# Side-chain preferences of a nanobody against a RelE/ParE family toxin

The target is a bacterial type II toxin-antitoxin system RelE/ParE family toxin.

Target sequence: MKLEISDIAKENLKKFNKKDYTKIKEKLIYLCDNYEIIKDSKNITSLVNFSNFYRYRISSDIRAVFQIKDDKITILILKIGHRKDIYK

Starting nanobody, numbered sequentially along the chain: QLQLVESGGGLVQPGGSLRLSCEASGFTFEFSSMGWYRQAPGKQRELVAYISYNDDTNYADSVKGRFTISRDNAKNTVYLQMNSLRPEDTAIYYCAKLFKPGGTLAASYWGKGTPVTVSS

The predicted pose of the binder on its target:
């Protein structure tokens, strides 16, 4: 899968310390490199009745919201944040 | 839409230096591992060097100490500094976008290549 990061998610990334940023980066790359293997795992949850929107568990407290774009080969990261803040 | 454009190849004498550049577009460059491969006439394409998304580097034994891979995420560019060039370094040099499906390093996209000739 191809990885794209939204302007909102880029701004979210700036707010994390170096350790969390490194973990986020690693997990997003892993998601895209291995999506077909992990798409049905407990770390990926469908979030809404809209098709193609998902939540990805990066760590115990960090989540990403992503969309699969219409080309079916691109993962767009929409937002990244702490569990309590991800839907705000 | 995804593009890798190599430049900086040419003719150079033994002992000389060249710096290859590869400009990337159409993907999130800073989250991608990048590599340089080369292919001499009649030989298989071989990995020369790669640099991970975390700036970790790896080199083929034949180029260690002479070649340096680097990246500039602000310019979406990966470089190969080639010093102490030898005739056996003569090849077409290819930039590649790398990934690790199932933990094994592989190329997902290739540039068109830039030729390097090391000769008197």

All structures and binding outcomes described here are computational predictions, not measurements.

## CDR1 and its neighbours

The first trial changes the binder's threonine 28 to tryptophan and glutamate 30 to tyrosine. When these edits are introduced, the predicted complex is far weaker. Thr28 originally hydrogen-bonds to the backbone of target Leu3 and rests against Ile5, while Glu30 hydrogen-bonds to target Tyr21 and, through its backbone, Lys25. The variant cannot be placed reliably, perhaps because two bulky rings fit poorly here. The starting design remains the parent sequence, the best so far and the basis for further edits.

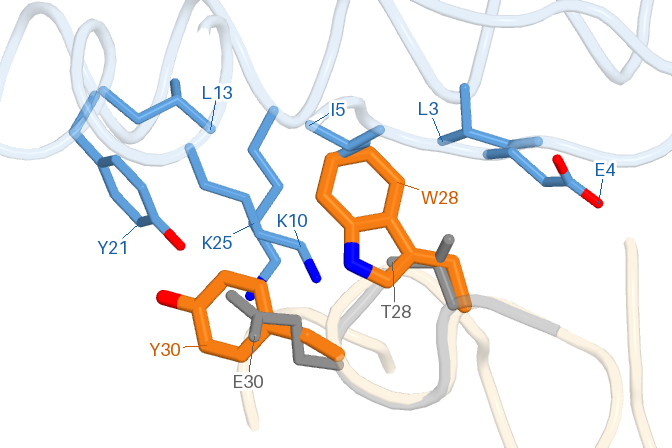
Threonine 28 to tryptophan and glutamate 30 to tyrosine, overlaid on the parent pose, with old side chains gray, new ones orange, and target residues including Leu3, Ile5 and Tyr21 blue. Only one of the repeated predictions is pictured each time, with dashes for its possible hydrogen bonds; the description keeps to bonds found in a majority of the models.

The variant changing serine 33 to histidine has lower predicted affinity than the parent sequence. Ser33 has no persistent contact to lose and the variant's position is uncertain, so contacts do not explain the decline.

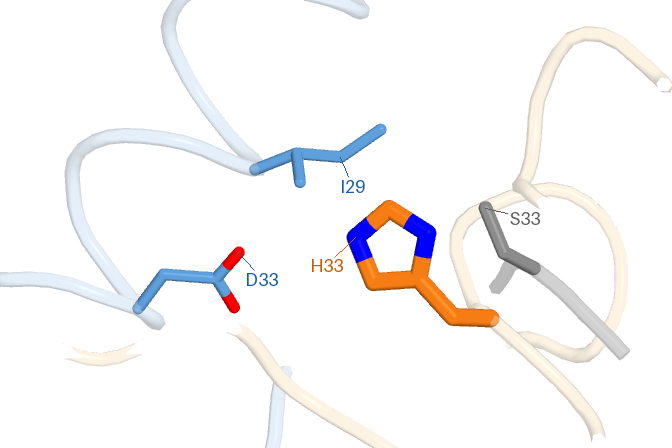
Serine 33 to histidine, beside target Ile29 and Asp33.

Our calculations indicate that changing glycine 26 to arginine, phenylalanine 31 to asparagine and tyrosine 53 to threonine disfavors complex formation. In the parent sequence, the Gly26 backbone hydrogen-bonds to target Lys2, and Phe31 nestles among target Leu3, Ile5, Lys25 and Ile29. Tyr53, in CDR2, lies against the last two and makes a backbone hydrogen bond to that lysine. No dependable arrangement emerges for the variant, possibly through lost nonpolar packing.

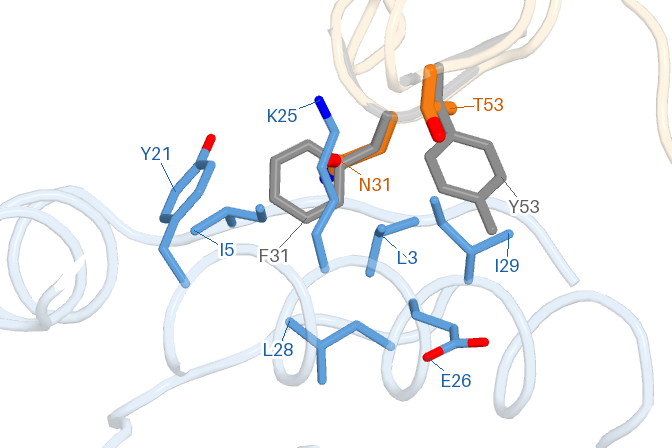
Phenylalanine 31 to asparagine and tyrosine 53 to threonine, overlaid on the parent pose near target Leu3, Lys25 and Ile29.

Changing phenylalanine 31 to proline and tyrosine 53 to leucine greatly lowers predicted affinity. Both replacements are nonpolar, yet the binder finds no clear seat, suggesting that hydrophobicity alone cannot reproduce the packing around target Lys25 and Ile29.

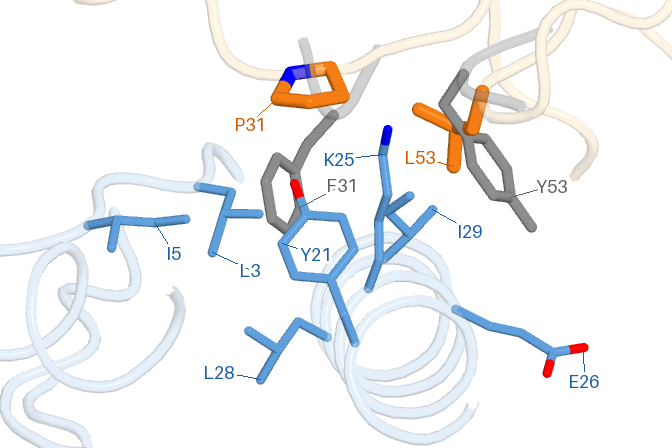
Phenylalanine 31 to proline and tyrosine 53 to leucine, overlaid on the parent pose near target Ile5, Lys25 and Ile29.

When serine 33 to asparagine and phenylalanine 99 to lysine are introduced, the modelled complex is about as tight as before. Binder position 33 still lacks a steady partner, and Lys99 in CDR3, despite its complementary charge, only grazes target Asp33, as Phe99 does. Phe31 gains contact with target Tyr21 while Tyr53 loses its backbone hydrogen bond. Neither edit is kept.

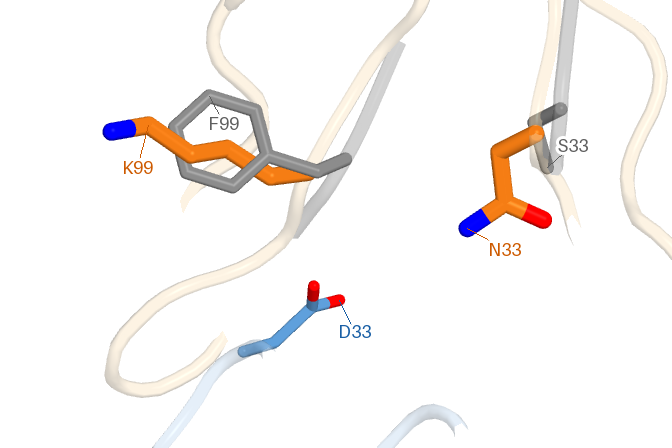
Serine 33 to asparagine and phenylalanine 99 to lysine, with target Asp33.

The variant changing phenylalanine 31 to glutamate and tyrosine 53 to glutamine has lower computed affinity. Its placement is unresolved, and a carboxylate probably suits the hydrocarbon surface of target Leu3, Ile5 and Ile29 poorly, although the glutamine may also contribute.

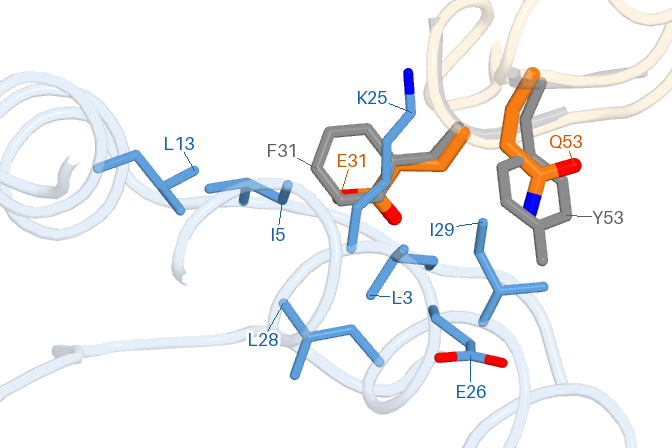
Phenylalanine 31 to glutamate and tyrosine 53 to glutamine, overlaid on the parent pose near target Leu3, Ile5 and Ile29.

## Along the target's helical face

Our calculations indicate that phenylalanine 99 to tyrosine favors complex formation. Where Phe99 only brushes target Asp33, Tyr99 packs against it. The hydroxyl may make the ring a better neighbour for this polar residue, though no hydrogen bond appears. The edit joins the parent sequence.

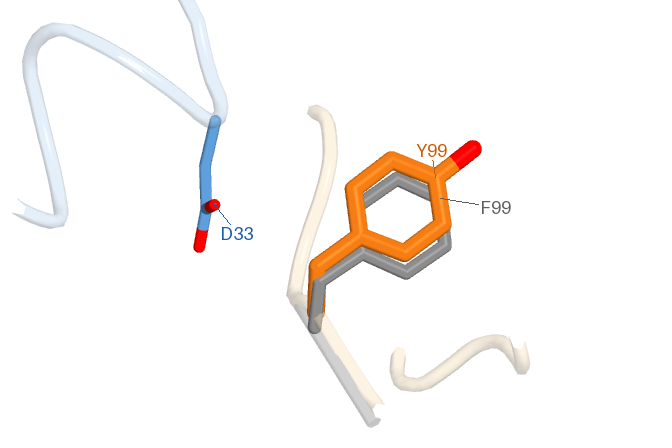
Phenylalanine 99 to tyrosine, beside target Asp33.

Introducing tyrosine 53 to glycine sharply lowers predicted affinity. The ring that covers target Lys25 and Ile29 is gone and the binder has no well-defined position, which suggests that this parent sequence depends on that packing.

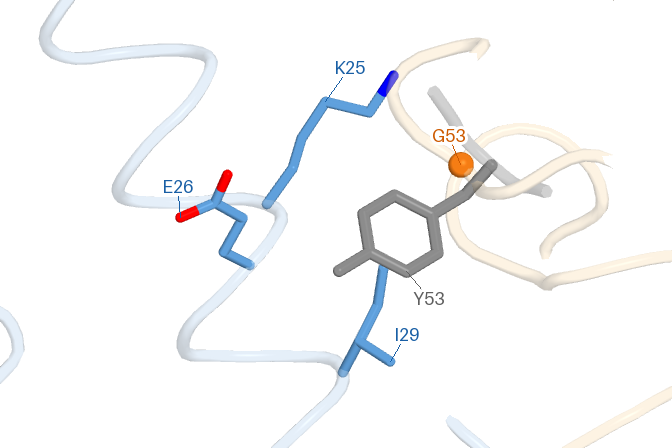
Tyrosine 53 to glycine, with target Lys25, Glu26 and Ile29.

When glutamate 30 to aspartate and serine 108 to aspartate are introduced, the predicted complex is tighter. The shorter Asp30 keeps the hydrogen bond to target Tyr21 but loses the backbone bond to Lys25. Unlike the unengaged Ser108, Asp108 lies against target Lys2 and forms a salt bridge, a plausible but unisolated source of the gain.

Neighbouring contacts shift too. Phe31 exchanges target Ile29 for Leu13 and Tyr21, Tyr99 reaches target Met1, and Thr28 and Tyr53 of the binder lose their hydrogen bonds. Both edits are carried forward.

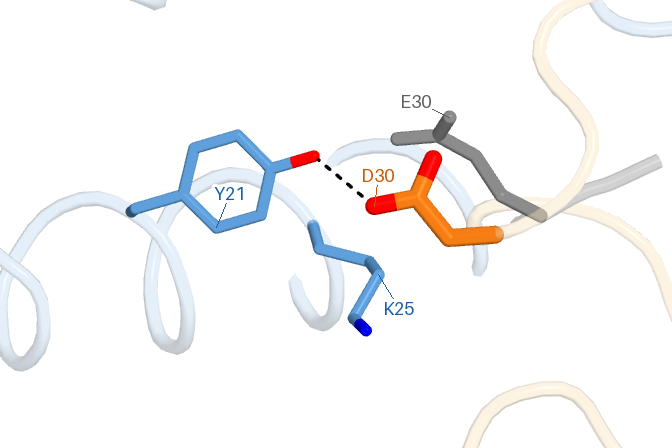
Glutamate 30 to aspartate, beside target Tyr21 and Lys25.

The variant changing phenylalanine 31 to aspartate has far lower predicted affinity. Phe31 now sits among target Leu3, Ile5, Leu13, Tyr21 and Lys25, whereas the aspartate variant cannot be located with confidence. This single edit supports reading the ring as a hydrophobic anchor, since a short, charged group would fill less space and be costly to bury.

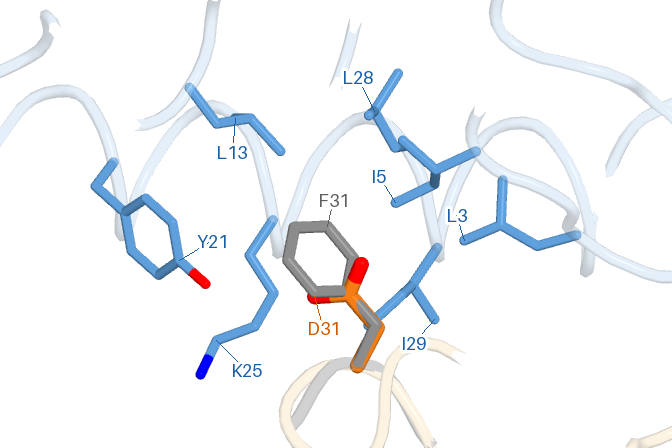
Phenylalanine 31 to aspartate, overlaid on the parent pose among target Leu3, Ile5, Leu13 and Tyr21.

Our calculations indicate that serine 33 to histidine with tyrosine 53 to glycine strongly favors complex formation. His33 packs against and hydrogen-bonds to target Asp33, contacts that serine lacks. Gly53 gives up packing against target Ile29 for a backbone hydrogen bond to Lys25. Phe31 adds target Leu28, and Lys100 settles against target Asp33 as Gly102 loses a backbone bond to it.

Each edit is unfavorable alone in an earlier parent sequence. Removing the tyrosine may permit an approach that histidine then secures, although the intervening edits could also matter. Both are retained.

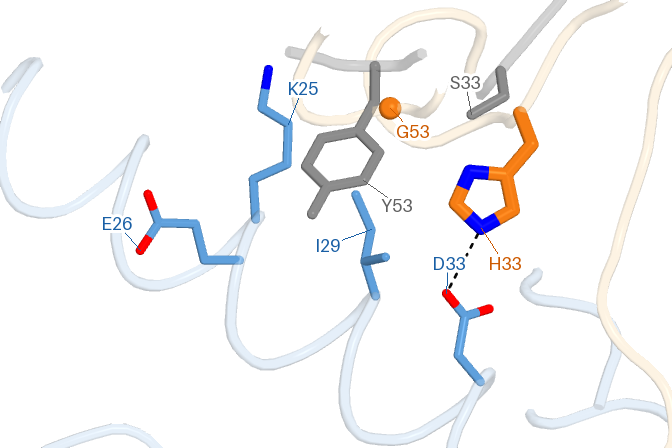
Serine 33 to histidine and tyrosine 53 to glycine, with target Lys25, Ile29 and Asp33.

## Around the target's N-terminus and Asp33

Changing tyrosine 99 to lysine and lysine 100 to valine greatly lowers modelled affinity. Tyr99 now rests on target Lys2, and Lys100 on target Asp33. The variant has no trustworthy placement, perhaps because positive charge moves from beside an acid to beside another lysine.

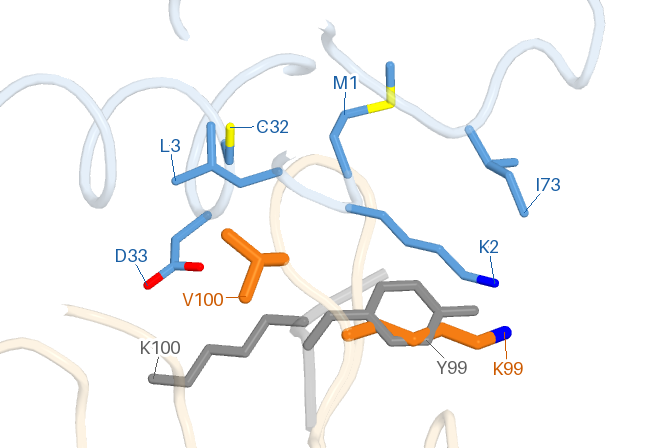
Tyrosine 99 to lysine and lysine 100 to valine, overlaid on the parent pose near target Met1, Lys2 and Asp33.

When histidine 33 to serine and tyrosine 99 to lysine are introduced, the predicted complex is much weaker. The rings that meet target Asp33 and Lys2 are both removed, and the geometry becomes uncertain. The variant also recreates the unfavorable pairing of Ser33 with Gly53, so Lys99 cannot be singled out.

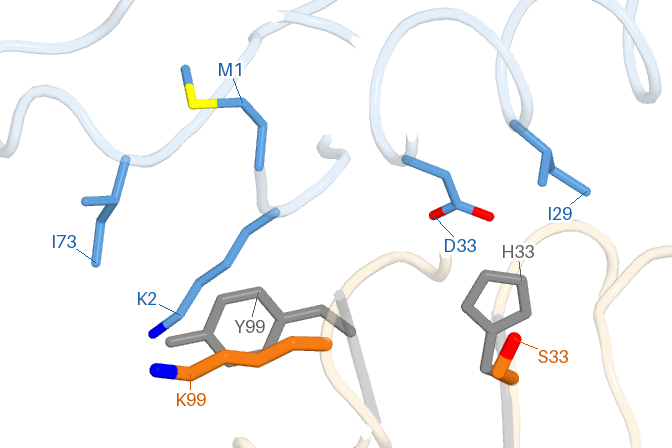
Histidine 33 to serine and tyrosine 99 to lysine, overlaid on the parent pose near target Lys2 and Asp33.

The variant changing threonine 28 to arginine and phenylalanine 31 to leucine has far lower computed affinity. No convincing binding mode emerges. Leucine may underfill the site of Phe31, and arginine may be too long or too charged to replace Thr28 against target Ile5.

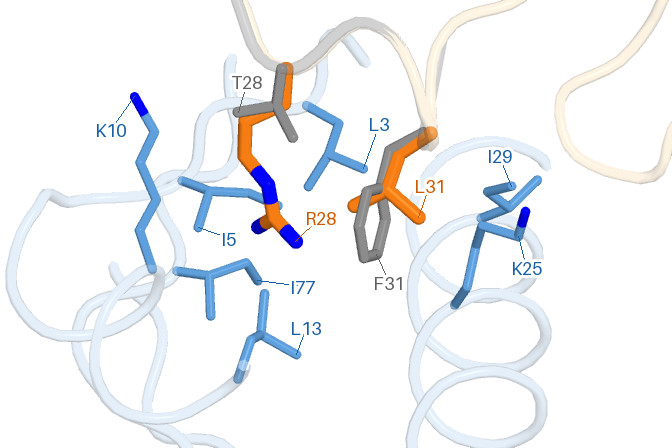
Threonine 28 to arginine and phenylalanine 31 to leucine, overlaid on the parent pose near target Ile5, Lys10 and Leu13.

## CDR3 and the surrounding contacts

Our calculations indicate that proline 101 to leucine is roughly neutral toward complex formation. Proline only skims target Met1, whereas leucine packs against Met1 and Ile73, and binder Lys100 gains a backbone-to-backbone hydrogen bond with that methionine. The added contacts bring no clear benefit, and the parent sequence stands.

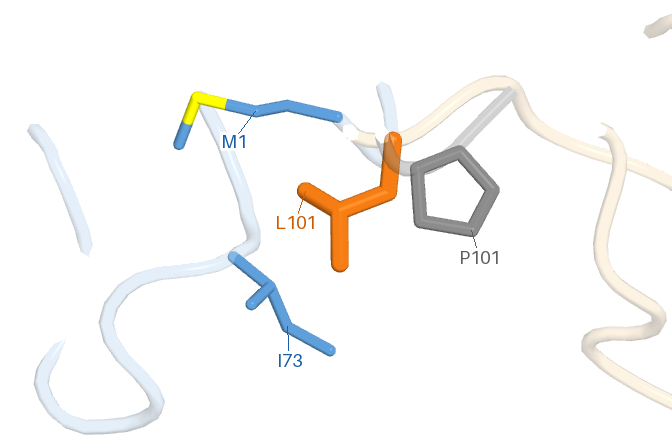
Proline 101 to leucine, with target Met1 and Ile73.

Introducing glycine 102 to asparagine keeps predicted affinity about level. Glycine has no lasting contact and asparagine scarcely reaches target Glu36, consistent with a peripheral position. The edit is not adopted.

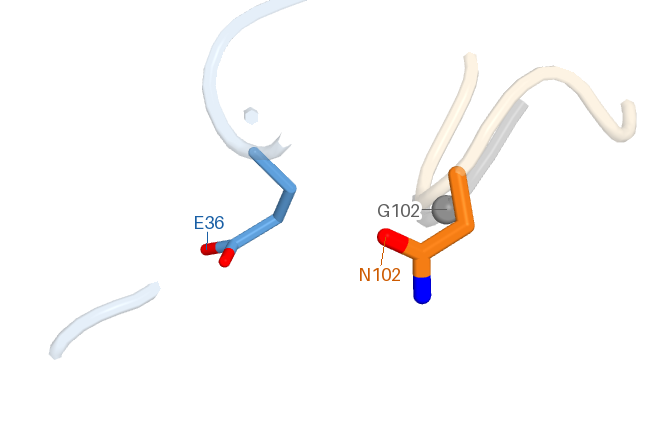
Glycine 102 to asparagine, near target Glu36.

When asparagine 54 to serine and lysine 100 to valine are introduced, the modelled complex is far weaker. Asn54 lies against target Glu26, while the smaller serine only grazes Glu26 and Ile29. Val100 still contacts target Asp33 but offers no opposing charge. Either loss could account for the result.

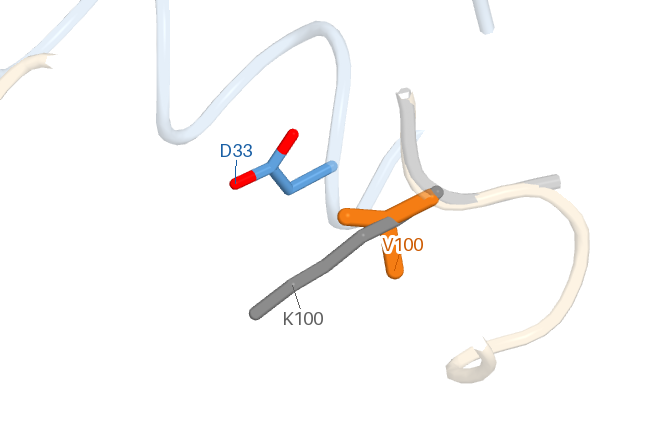
Lysine 100 to valine, beside target Asp33.

The variant combining proline 101 to leucine, glycine 102 to asparagine and alanine 106 to arginine has higher predicted affinity. Leu101 again covers target Met1 and Ile73, Lys100 gains the same backbone bond, and Asn102 brushes target Glu36. Arg106, like alanine, has no stable partner. The contacts do not reveal whether arginine or the pairing of two neutral edits is responsible. All three enter the parent sequence.

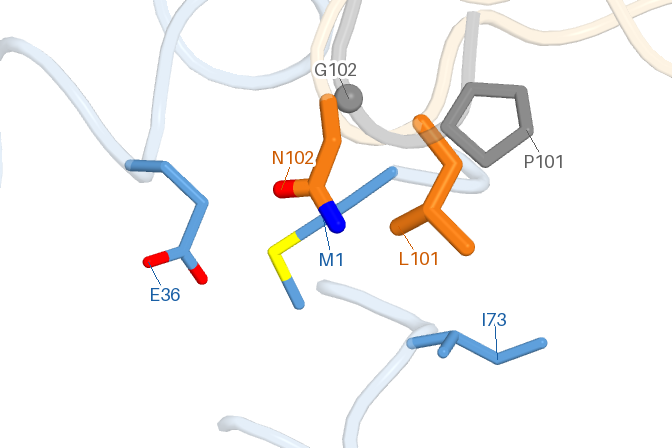
Proline 101 to leucine and glycine 102 to asparagine, with target Met1, Glu36 and Ile73.

Our calculations indicate that histidine 33 to arginine with aspartate 108 to tyrosine disfavors complex formation. Arg33 forms a salt bridge with target Asp33 in place of histidine's packing and hydrogen bond. Tyr108 still lies against target Lys2 but forfeits the salt bridge there. The new charge pair apparently fails to repay these losses.

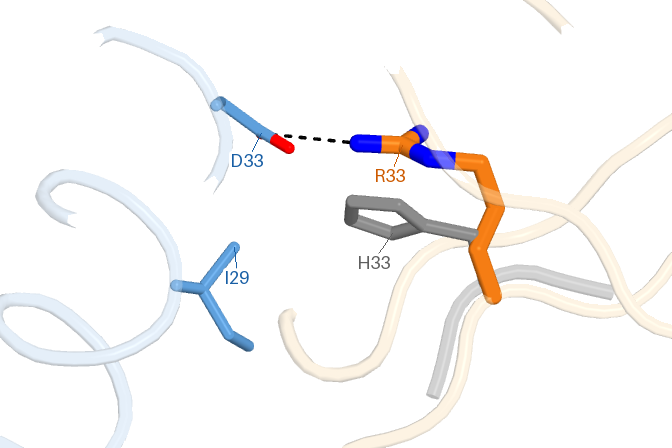
Histidine 33 to arginine, beside target Ile29 and Asp33.

## The interface as a whole

The best design overall is predicted to bind far better than the start, and differs from it by Asp30, His33, Gly53, Tyr99, Leu101, Asn102, Arg106 and Asp108.

Final sequence: QLQLVESGGGLVQPGGSLRLSCEASGFTFDFSHMGWYRQAPGKQRELVAYISGNDDTNYADSVKGRFTISRDNAKNTVYLQMNSLRPEDTAIYYCAKLYKLNGTLRADYWGKGTPVTVSS

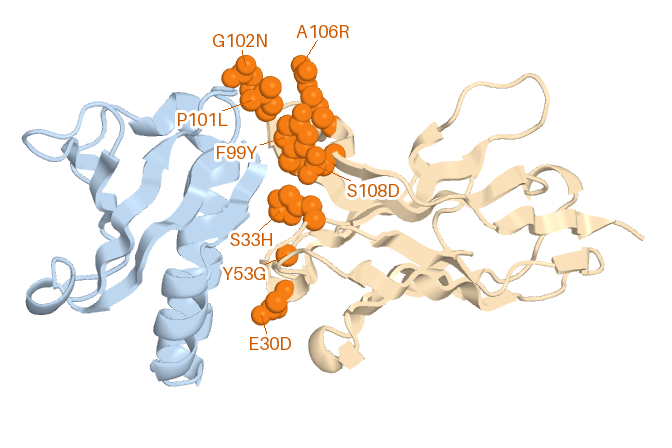
The final complex, with the target pale blue, the binder pale orange and side chains that differ from the start as orange spheres.

The predictions favor an aromatic anchor surrounded by matched polar contacts. Phe31 fills the site formed by target Leu3, Ile5, Leu13, Tyr21, Lys25 and Leu28. Beside it, compact Thr28 meets target Ile5, and Asp30 hydrogen-bonds to target Tyr21 and forms a salt bridge with Lys25. Target Asp33 is best served by the binder's Lys100 and His33, the latter accompanied by Gly53, while Asn54 rests on target Glu26. At the target's Met1 and Lys2, the preferred binder residues are aromatic Tyr99, hydrophobic Leu101 and acidic Asp108.

The predictions argue against replacing Phe31, particularly with an acid, and against separating His33 from Gly53. Bulky residues at binder position 28, valine at 100 and loss of the acid at 108 also look unfavorable, although that evidence comes only from combined edits.